User: What is the target?

Expert: It is a CENP-V/GFA domain-containing protein from Sphingomonadaceae, possibly just one domain of it.

User: These are the sequences.

Target: MTGGCRCGACRYSLDYPAIPVIYACHCRDCQTATGGGFVLQAMIPEACLSVTGERVDRSAPNSRGAVTTQVYCTQCLTRLYSTNTGRPGIVLVRAGTLDNSDTIVPAVHMWASRRQPWIGLSSDAEAYDGAIPVDRIMQVFAPNFA

Starting minibinder: DKKIRKSFKKVLELFLKKPLTRKEILKLLKKMKKELKNEDDDIDNVLKFLIKLAKKKSARIVIGHYMMFASFYFMDDKEIMKLLRKLQ

Predicted complex (target, then binder):
Amino acid sequence: MTGGCRCGACRYSLDYPAIPVIYACHCRDCQTATGGGFVLQAMIPEACLSVTGERVDRSAPNSRGAVTTQVYCTQCLTRLYSTNTGRPGIVLVRAGTLDNSDTIVPAVHMWASRRQPWIGLSSDAEAYDGAIPVDRIMQVFAPNFA
Amino acid sequence: DKKIRKSFKKVLELFLKKPLTRKEILKLLKKMKKELKNEDDDIDNVLKFLIKLAKKKSARIVIGHYMMFASFYFMDDKEIMKLLRKLQ
Repeated sequence: MTGGCRCGACRYSLDYPAIPVIYACHCRDCQTATGGGFVLQAMIPEACLSVTGERVDRSAPNSRGAVTTQVYCTQCLTRLYSTNTGRPGIVLVRAGTLDNSDTIVPAVHMWASRRQPWIGLSSDAEAYDGAIPVDRIMQVFAPNFA
Repeated sequence: DKKIRKSFKKVLELFLKKPLTRKEILKLLKKMKKELKNEDDDIDNVLKFLIKLAKKKSARIVIGHYMMFASFYFMDDKEIMKLLRKLQ
């Protein structure tokens, strides 16, 4: 599975044996960060991501003291992925940058109470008013590994 | 849960101690699955997957997946998080 930035200078590949679990975050910070209604994130092991091209990063502590690092293409500033010291070994790939992004359906919706009112969810969508519960995270990932 | 946590921590400590081959990792995962039989269905599924992965993929990829699952399951465990940060 492959993807990249808008201008083509950065490319990446995912050595991941299944379709990544994709979630949508509807929180207002994600709306502001994207200028859109939500963000789609693919959660994968960092070891599975290989990136070429020049990147710039920006880091900031979050409210819990973990450091979040956002990684961008230097040329077009497309955000490709992020890391978080509170989740070692995990990267969040911005799923809209996948080459097959038109085939993506988020498995879980977070912060759905902040969802823009024009966004409808399918009747079988799993949605939470806030973050997904920790114990549910394992159950969401388990079917992808059967 | 305490048994599961101890088992995950022990394997993380082995990953830090020395580079392990894919075959050595496969052996550890099979032992871990046997020790944790009937403890938790989600953990059993994760171990089945990691065992399948260790038959096909490099040690680095298998360890990466192991770390992702440990990060999720034990995100509030300070000792496990410390080990994971050292591996990163």

Where is the site?

Expert: It spans a largely hydrophobic surface formed by the target's M43, I44, P45, P88, I90 and the helix carrying M138, with charged D15 and E46 nearby. The binder covers it mainly with helix 4, flanked by helices 3 and 5. All structures and outcomes here are computed predictions, untested by experiment.

User: Each trial applies swaps to the best binder so far, the reference. In trial 1, what happens to affinity with V46A and L84E?

Expert: Predicted affinity falls sharply, with no reliable pose. In the reference, V46 in helix 3 grazes target M138, and L84 in helix 5 rests on target P88. Putting a charge against that proline may be costly, but the swaps aren't tested separately.

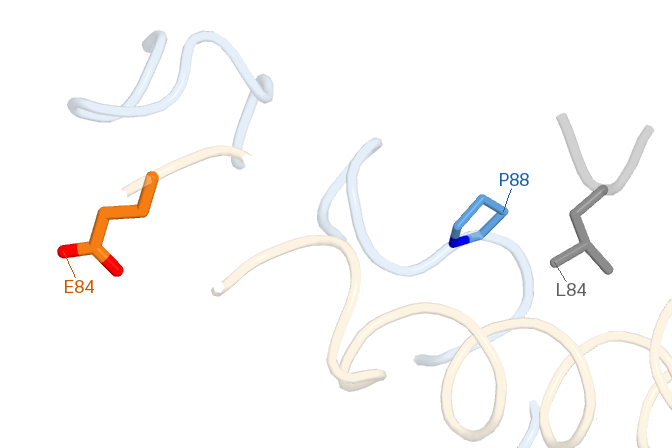
L84E overlaid on the reference pose near target P88, with the old side chain gray, the new one orange and target residues blue. In every panel, a dashed line is a polar contact in that particular model; the text counts only contacts that most of the models share.

User: Do D42N and F69W improve binding in trial 2?

Expert: Yes, in the prediction, and this becomes the reference. In helix 3, D42 only brushes the target, whereas N42 lies against target M138. In helix 4, W69 keeps phenylalanine's contact with target M138 and trades F145 for F141 and A142. Binder H65 also gains target C48, while binder F72 loses target F141. The broader ring may suit this nonpolar helix face, though either swap could be responsible.

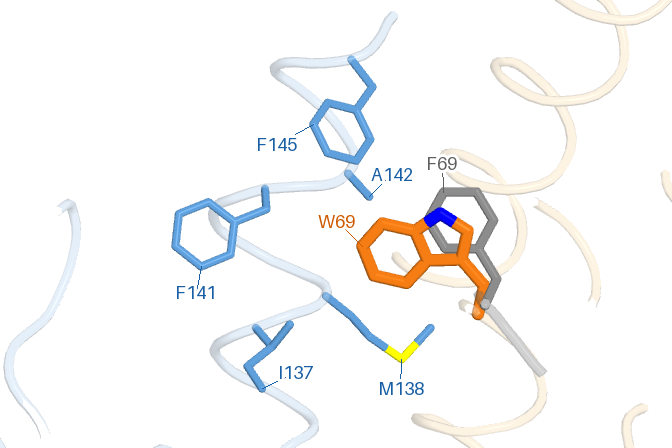
F69W beside target M138, F141, A142 and F145.

User: Is trial 3, K57A with S71V, an upgrade?

Expert: No, a large predicted downgrade, without a dependable pose. Alanine cannot make the salt bridge from loop residue K57 to target D15. Valine lacks the hydroxyl of S71, in helix 4, which hydrogen-bonds to the target's P88 backbone. Either loss could matter.

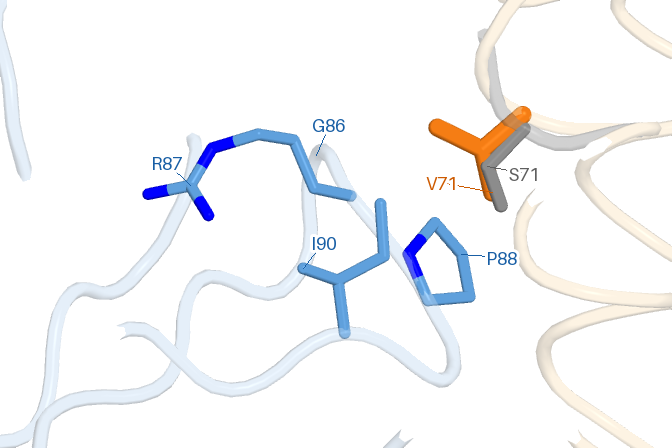
S71V overlaid on the reference pose near target R87, P88 and I90.

User: Report the expected outcome of trial 4, R60F with Q88N.

Expert: Likely much impaired, and the placement is uncertain. R60 in helix 4 hydrogen-bonds to the target's A47 backbone, which a phenyl ring cannot do. The binder's terminal Q88 bonds to target E46, and asparagine may be too short to reach.

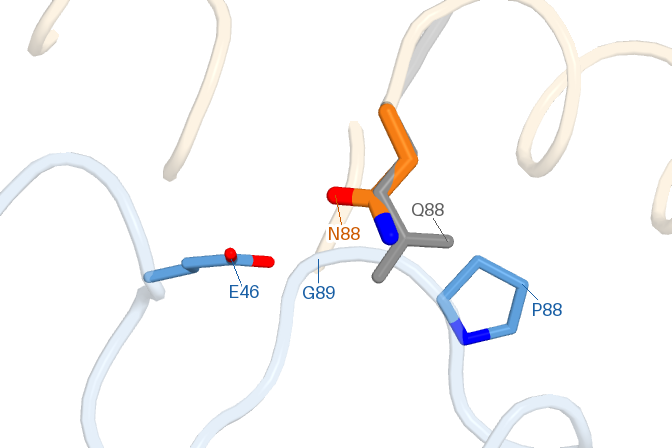
Q88N overlaid on the reference pose near target E46 and P88.

User: Could M75Q weaken the interaction in trial 5?

Expert: Unlikely; predicted binding stays similar, so the reference stands. M75, in the loop after helix 4, leans on target V134, while glutamine hardly reaches it. That hydrophobic contact seems to contribute little.

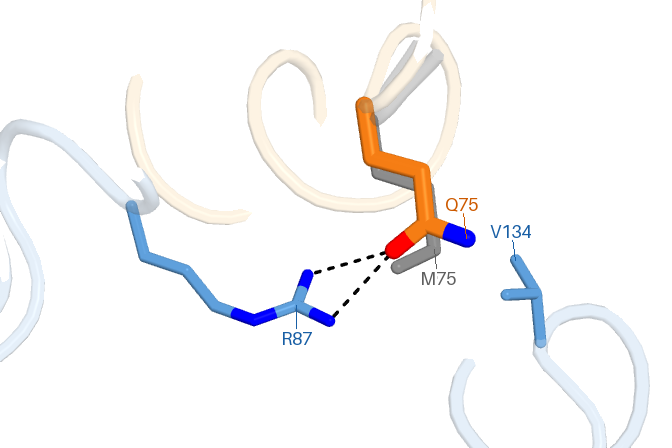
M75Q beside target R87 and V134.

User: How do F49E and I61V change affinity in trial 6?

Expert: They probably lower it greatly. F49 in helix 3 sits against target P17 and F145. Glutamate loses P17, instead meeting P143 and F145 and bonding to the latter's backbone. In helix 4, I61 contacts target D15 and C48, which the shorter valine only skims. New contacts form around target F145 and A146, but apparently cannot replace the lost nonpolar packing.

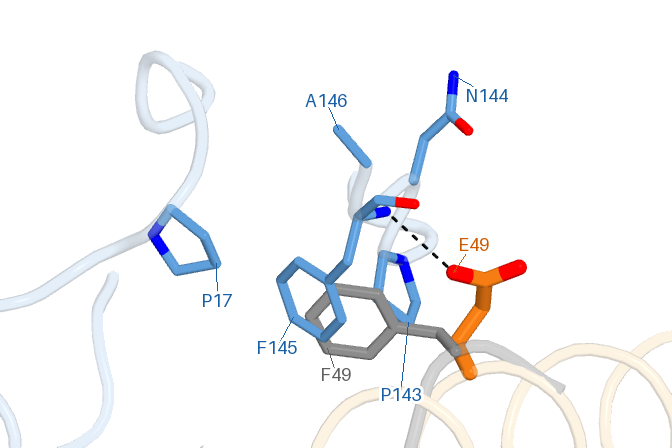
F49E beside target P17, P143 and F145.

User: What happens to affinity with L53T in trial 7?

Expert: Predicted affinity holds steady, and the swap isn't kept. L53 in helix 3 touches target P17, while threonine makes no lasting contact, so this packing looks dispensable.

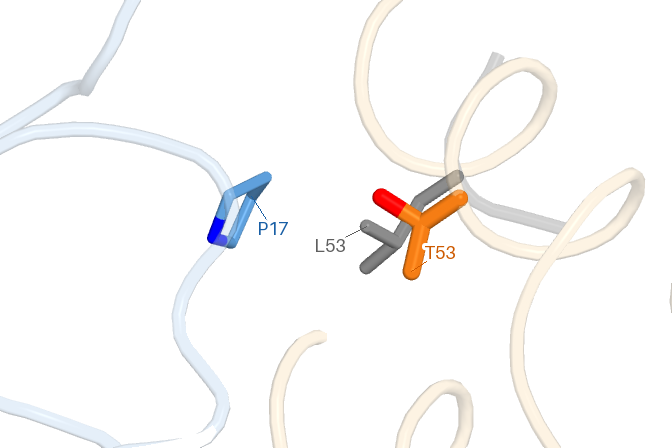
L53T beside target P17.

User: Do S71L and F72Y improve binding in trial 8?

Expert: No, modelled binding is far worse, and no clear pose emerges. Leucine replaces the hydrogen-bonding serine with a larger nonpolar group. Tyrosine adds a hydroxyl where F72, in helix 4, nestles among target M43, I90 and I137. Both may crowd the interface.

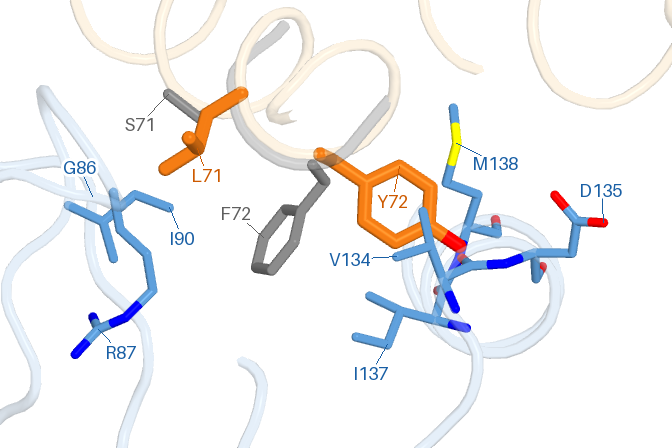
F72Y and S71L overlaid on the reference pose near target R87, I90 and I137.

User: Is F72V an upgrade in trial 9?

Expert: Yes, a predicted upgrade, and the new reference. Valine keeps target M43 and I137 but gives up I90. The contacts alone don't explain the gain; perhaps a compact hydrophobic side chain lets the helix settle more easily.

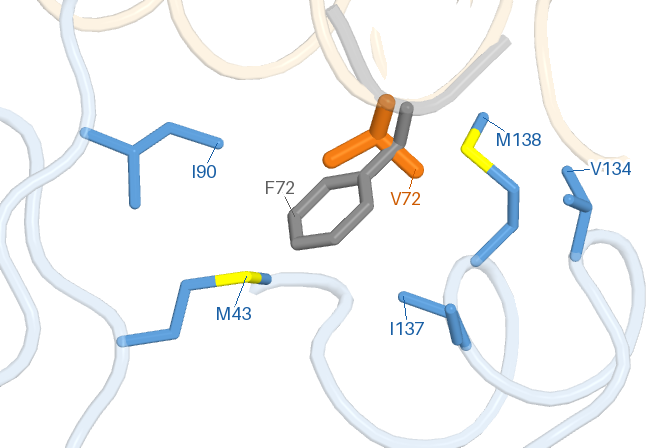
F72V beside target M43, I90 and I137.

User: Report the expected outcome of trial 10, R60V with G64K.

Expert: Likely severely impaired, with no trustworthy pose. Valine cannot reproduce arginine's bond to the target's A47 backbone. G64 in helix 4 lies just off target P45 and A47, where lysine may not fit.

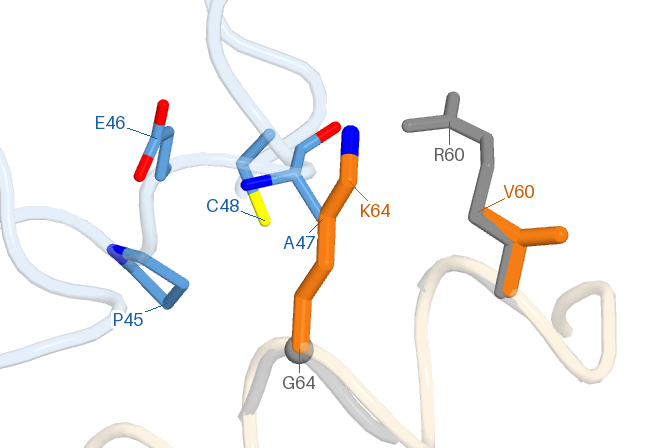
G64K and R60V overlaid on the reference pose near target P45 and A47.

User: Could I61Y and Y73D weaken the interaction in trial 11?

Expert: Yes, they likely weaken it greatly, leaving the pose unresolved. Tyrosine may be too large for I61's place against target D15 and C48. Aspartate puts a charge where Y73, in helix 4, covers target M138.

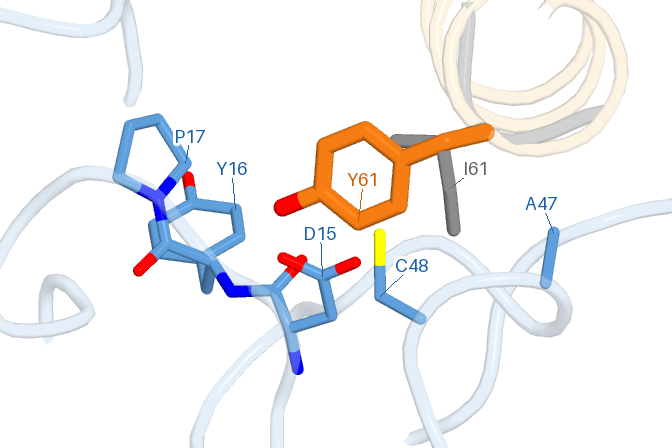
I61Y overlaid on the reference pose near target D15 and C48.

User: How do N42Y and V72P change affinity in trial 12?

Expert: They probably lower it steeply, and no convincing complex forms. Tyrosine adds bulk where N42 meets target M138. Proline lacks a backbone NH and may distort helix 4 where V72 contacts target M43 and I137.

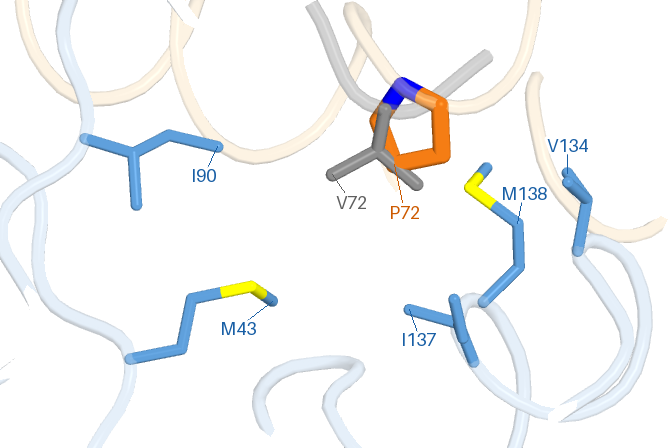
V72P overlaid on the reference pose near target M43 and I137.

User: What happens to affinity with D40N in trial 13?

Expert: It is predicted to hold steady, so the reference stays. Neither side chain at this loop position keeps contact with the target.

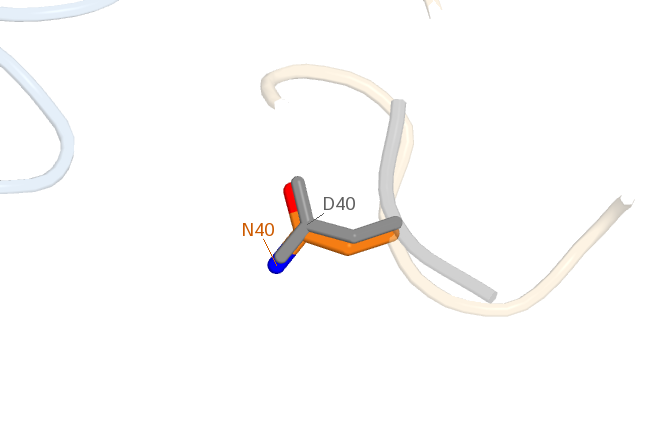
D40N, with no target residue close enough to draw.

User: Do M75Q and M81I improve binding in trial 14?

Expert: Yes, as modelled, and both are carried forward. Q75 retains target V134 and now lies along and hydrogen-bonds to target R87. In helix 5, I81 keeps methionine's contact with target P88 and adds G86. Binder R85 gains packing on target T85, while binder K52 loses target F145 and binder I61 loses target D15. M75Q alone was neutral on an earlier reference, so the gain may come from I81, the pairing or the changed background.

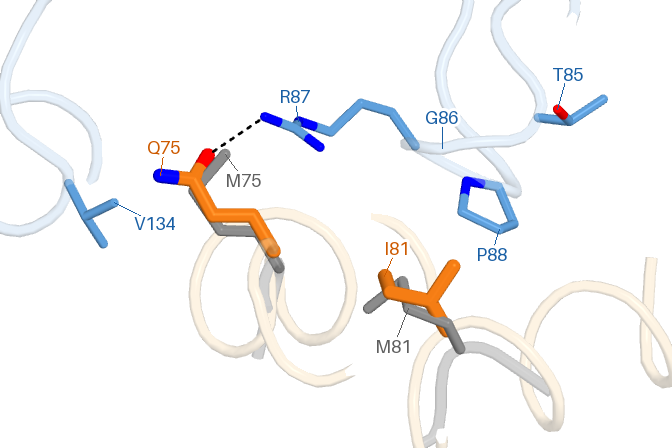
M75Q and M81I beside target G86, R87, P88 and V134.

User: Is trial 15, L36V with K52H, an upgrade?

Expert: No, more of a predicted sidegrade, and it isn't kept. Position 36 in helix 2 stays off the interface. In helix 3, K52 grazes target A146, whereas histidine rests on target F145. Binder M67 also gains target P88, with no evident benefit.

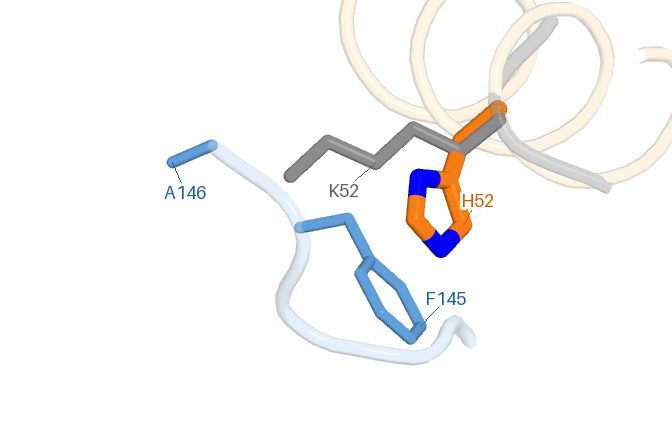
K52H beside target F145 and A146.

User: Report the expected outcome of trial 16, S71Y with R85T.

Expert: Likely far weaker than the reference. Y71 still touches target R87 and I90 but loses serine's bond to the P88 backbone. In helix 5, threonine loses R85's packing and backbone bond at target T85, and only brushes P88. Binder V72, Q75 and I81 also shed contacts, suggesting a wider disturbance.

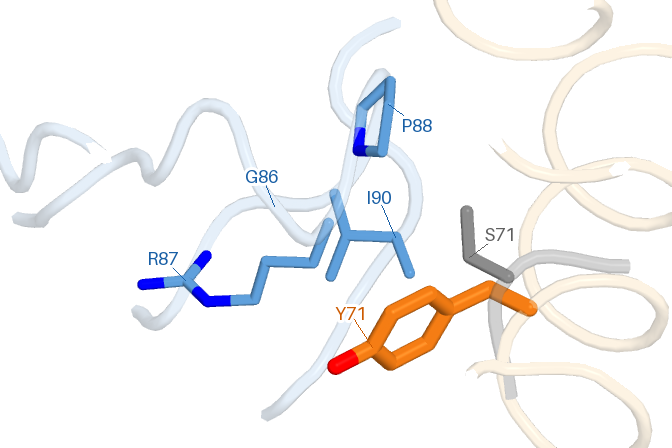
S71Y beside target R87, P88 and I90.

User: Could S71R and Y73W weaken the interaction in trial 17?

Expert: Yes, a large loss is expected, with no settled pose. Arginine puts bulk and positive charge in serine's place beside target R87, and tryptophan enlarges the ring on target M138. Every replacement of S71 has fared badly, though always alongside another swap.

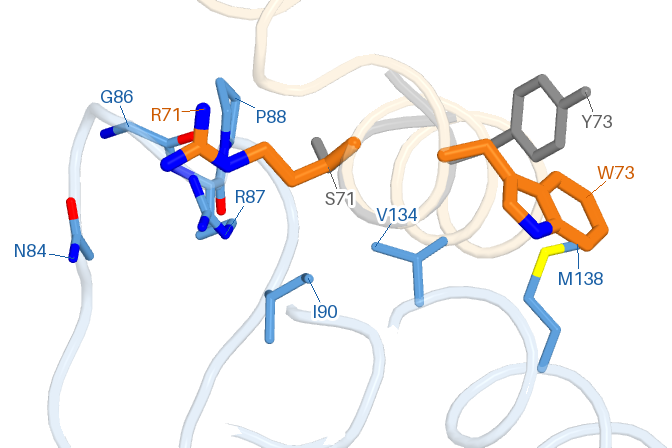
S71R and Y73W overlaid on the reference pose near target R87, P88 and M138.

User: How do D76N and L84F change affinity in trial 18?

Expert: They probably lower it substantially, and the pose is unreliable. Asparagine removes the charge behind loop residue D76's salt bridge to target R64. Phenylalanine may fit against target P88 less well than leucine does.

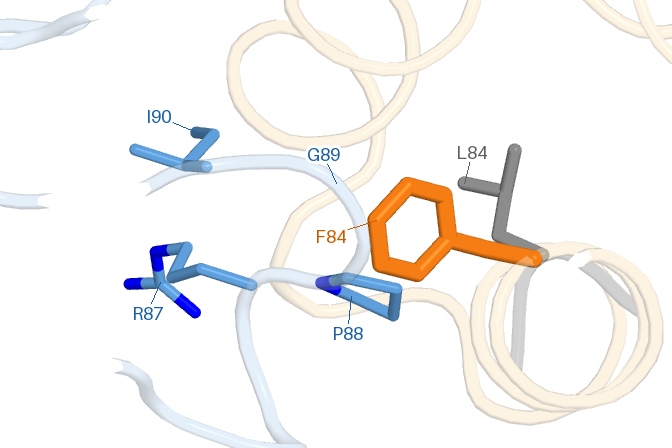
L84F overlaid on the reference pose near target P88.

User: What happens to affinity with D40N and K52H in trial 19?

Expert: Predicted affinity holds steady, leaving the reference unchanged. N40 makes no lasting contact, and H52 again trades lysine's glancing touch on target A146 for packing on F145, without apparent gain.

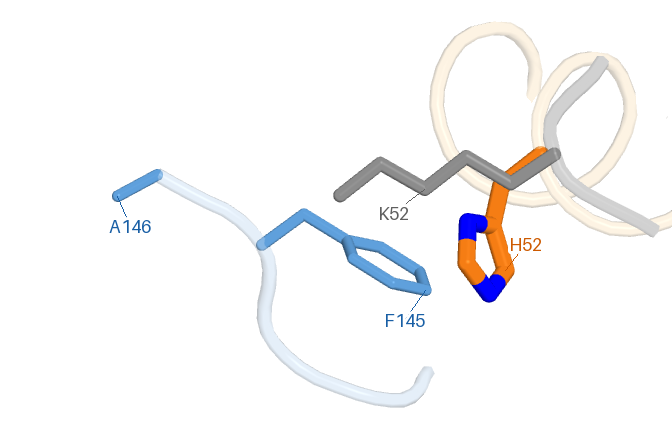
K52H beside target F145 and A146.

User: Which design is best overall?

Expert: The one from trial 14, carrying D42N, F69W, F72V, M75Q and M81I. It has a confidently modelled interface and is predicted to bind far better than the start.

Final sequence: DKKIRKSFKKVLELFLKKPLTRKEILKLLKKMKKELKNEDDNIDNVLKFLIKLAKKKSARIVIGHYMMWASVYFQDDKEIIKLLRKLQ

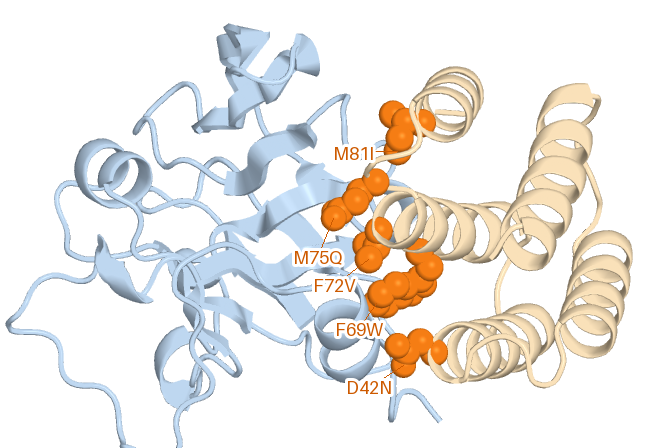
The final complex, with the target pale blue, the binder pale orange and side chains that differ from the start as orange spheres.

User: What does this target want from a binder?

Expert: The predictions favor a closely fitted, mostly nonpolar helix 4: I61 at target C48, H65 and M68 over target P45, aromatic W69 and Y73 on target M138, and compact V72 against target M43 and I137. On the flanks, they favor aromatic F49 on target P17 and F145, and aliphatic I81 and L84 on target P88.

Polar contacts complete the preferred design. Binder K57 and D76 pair with target D15 and R64, while binder Q75 and Q88 bond to target R87 and E46. Binder N42, R60, S71 and R85 bond to the target's backbone. Binder positions 40, 52 and 53 tolerate the swaps tried.

The predictions argue against bulk at binder positions 64 and 71, acidic residues at 49, 73 and 84, proline in helix 4, and removal of the polar anchors. These cautions all come from paired swaps, so each individual cause remains an inference.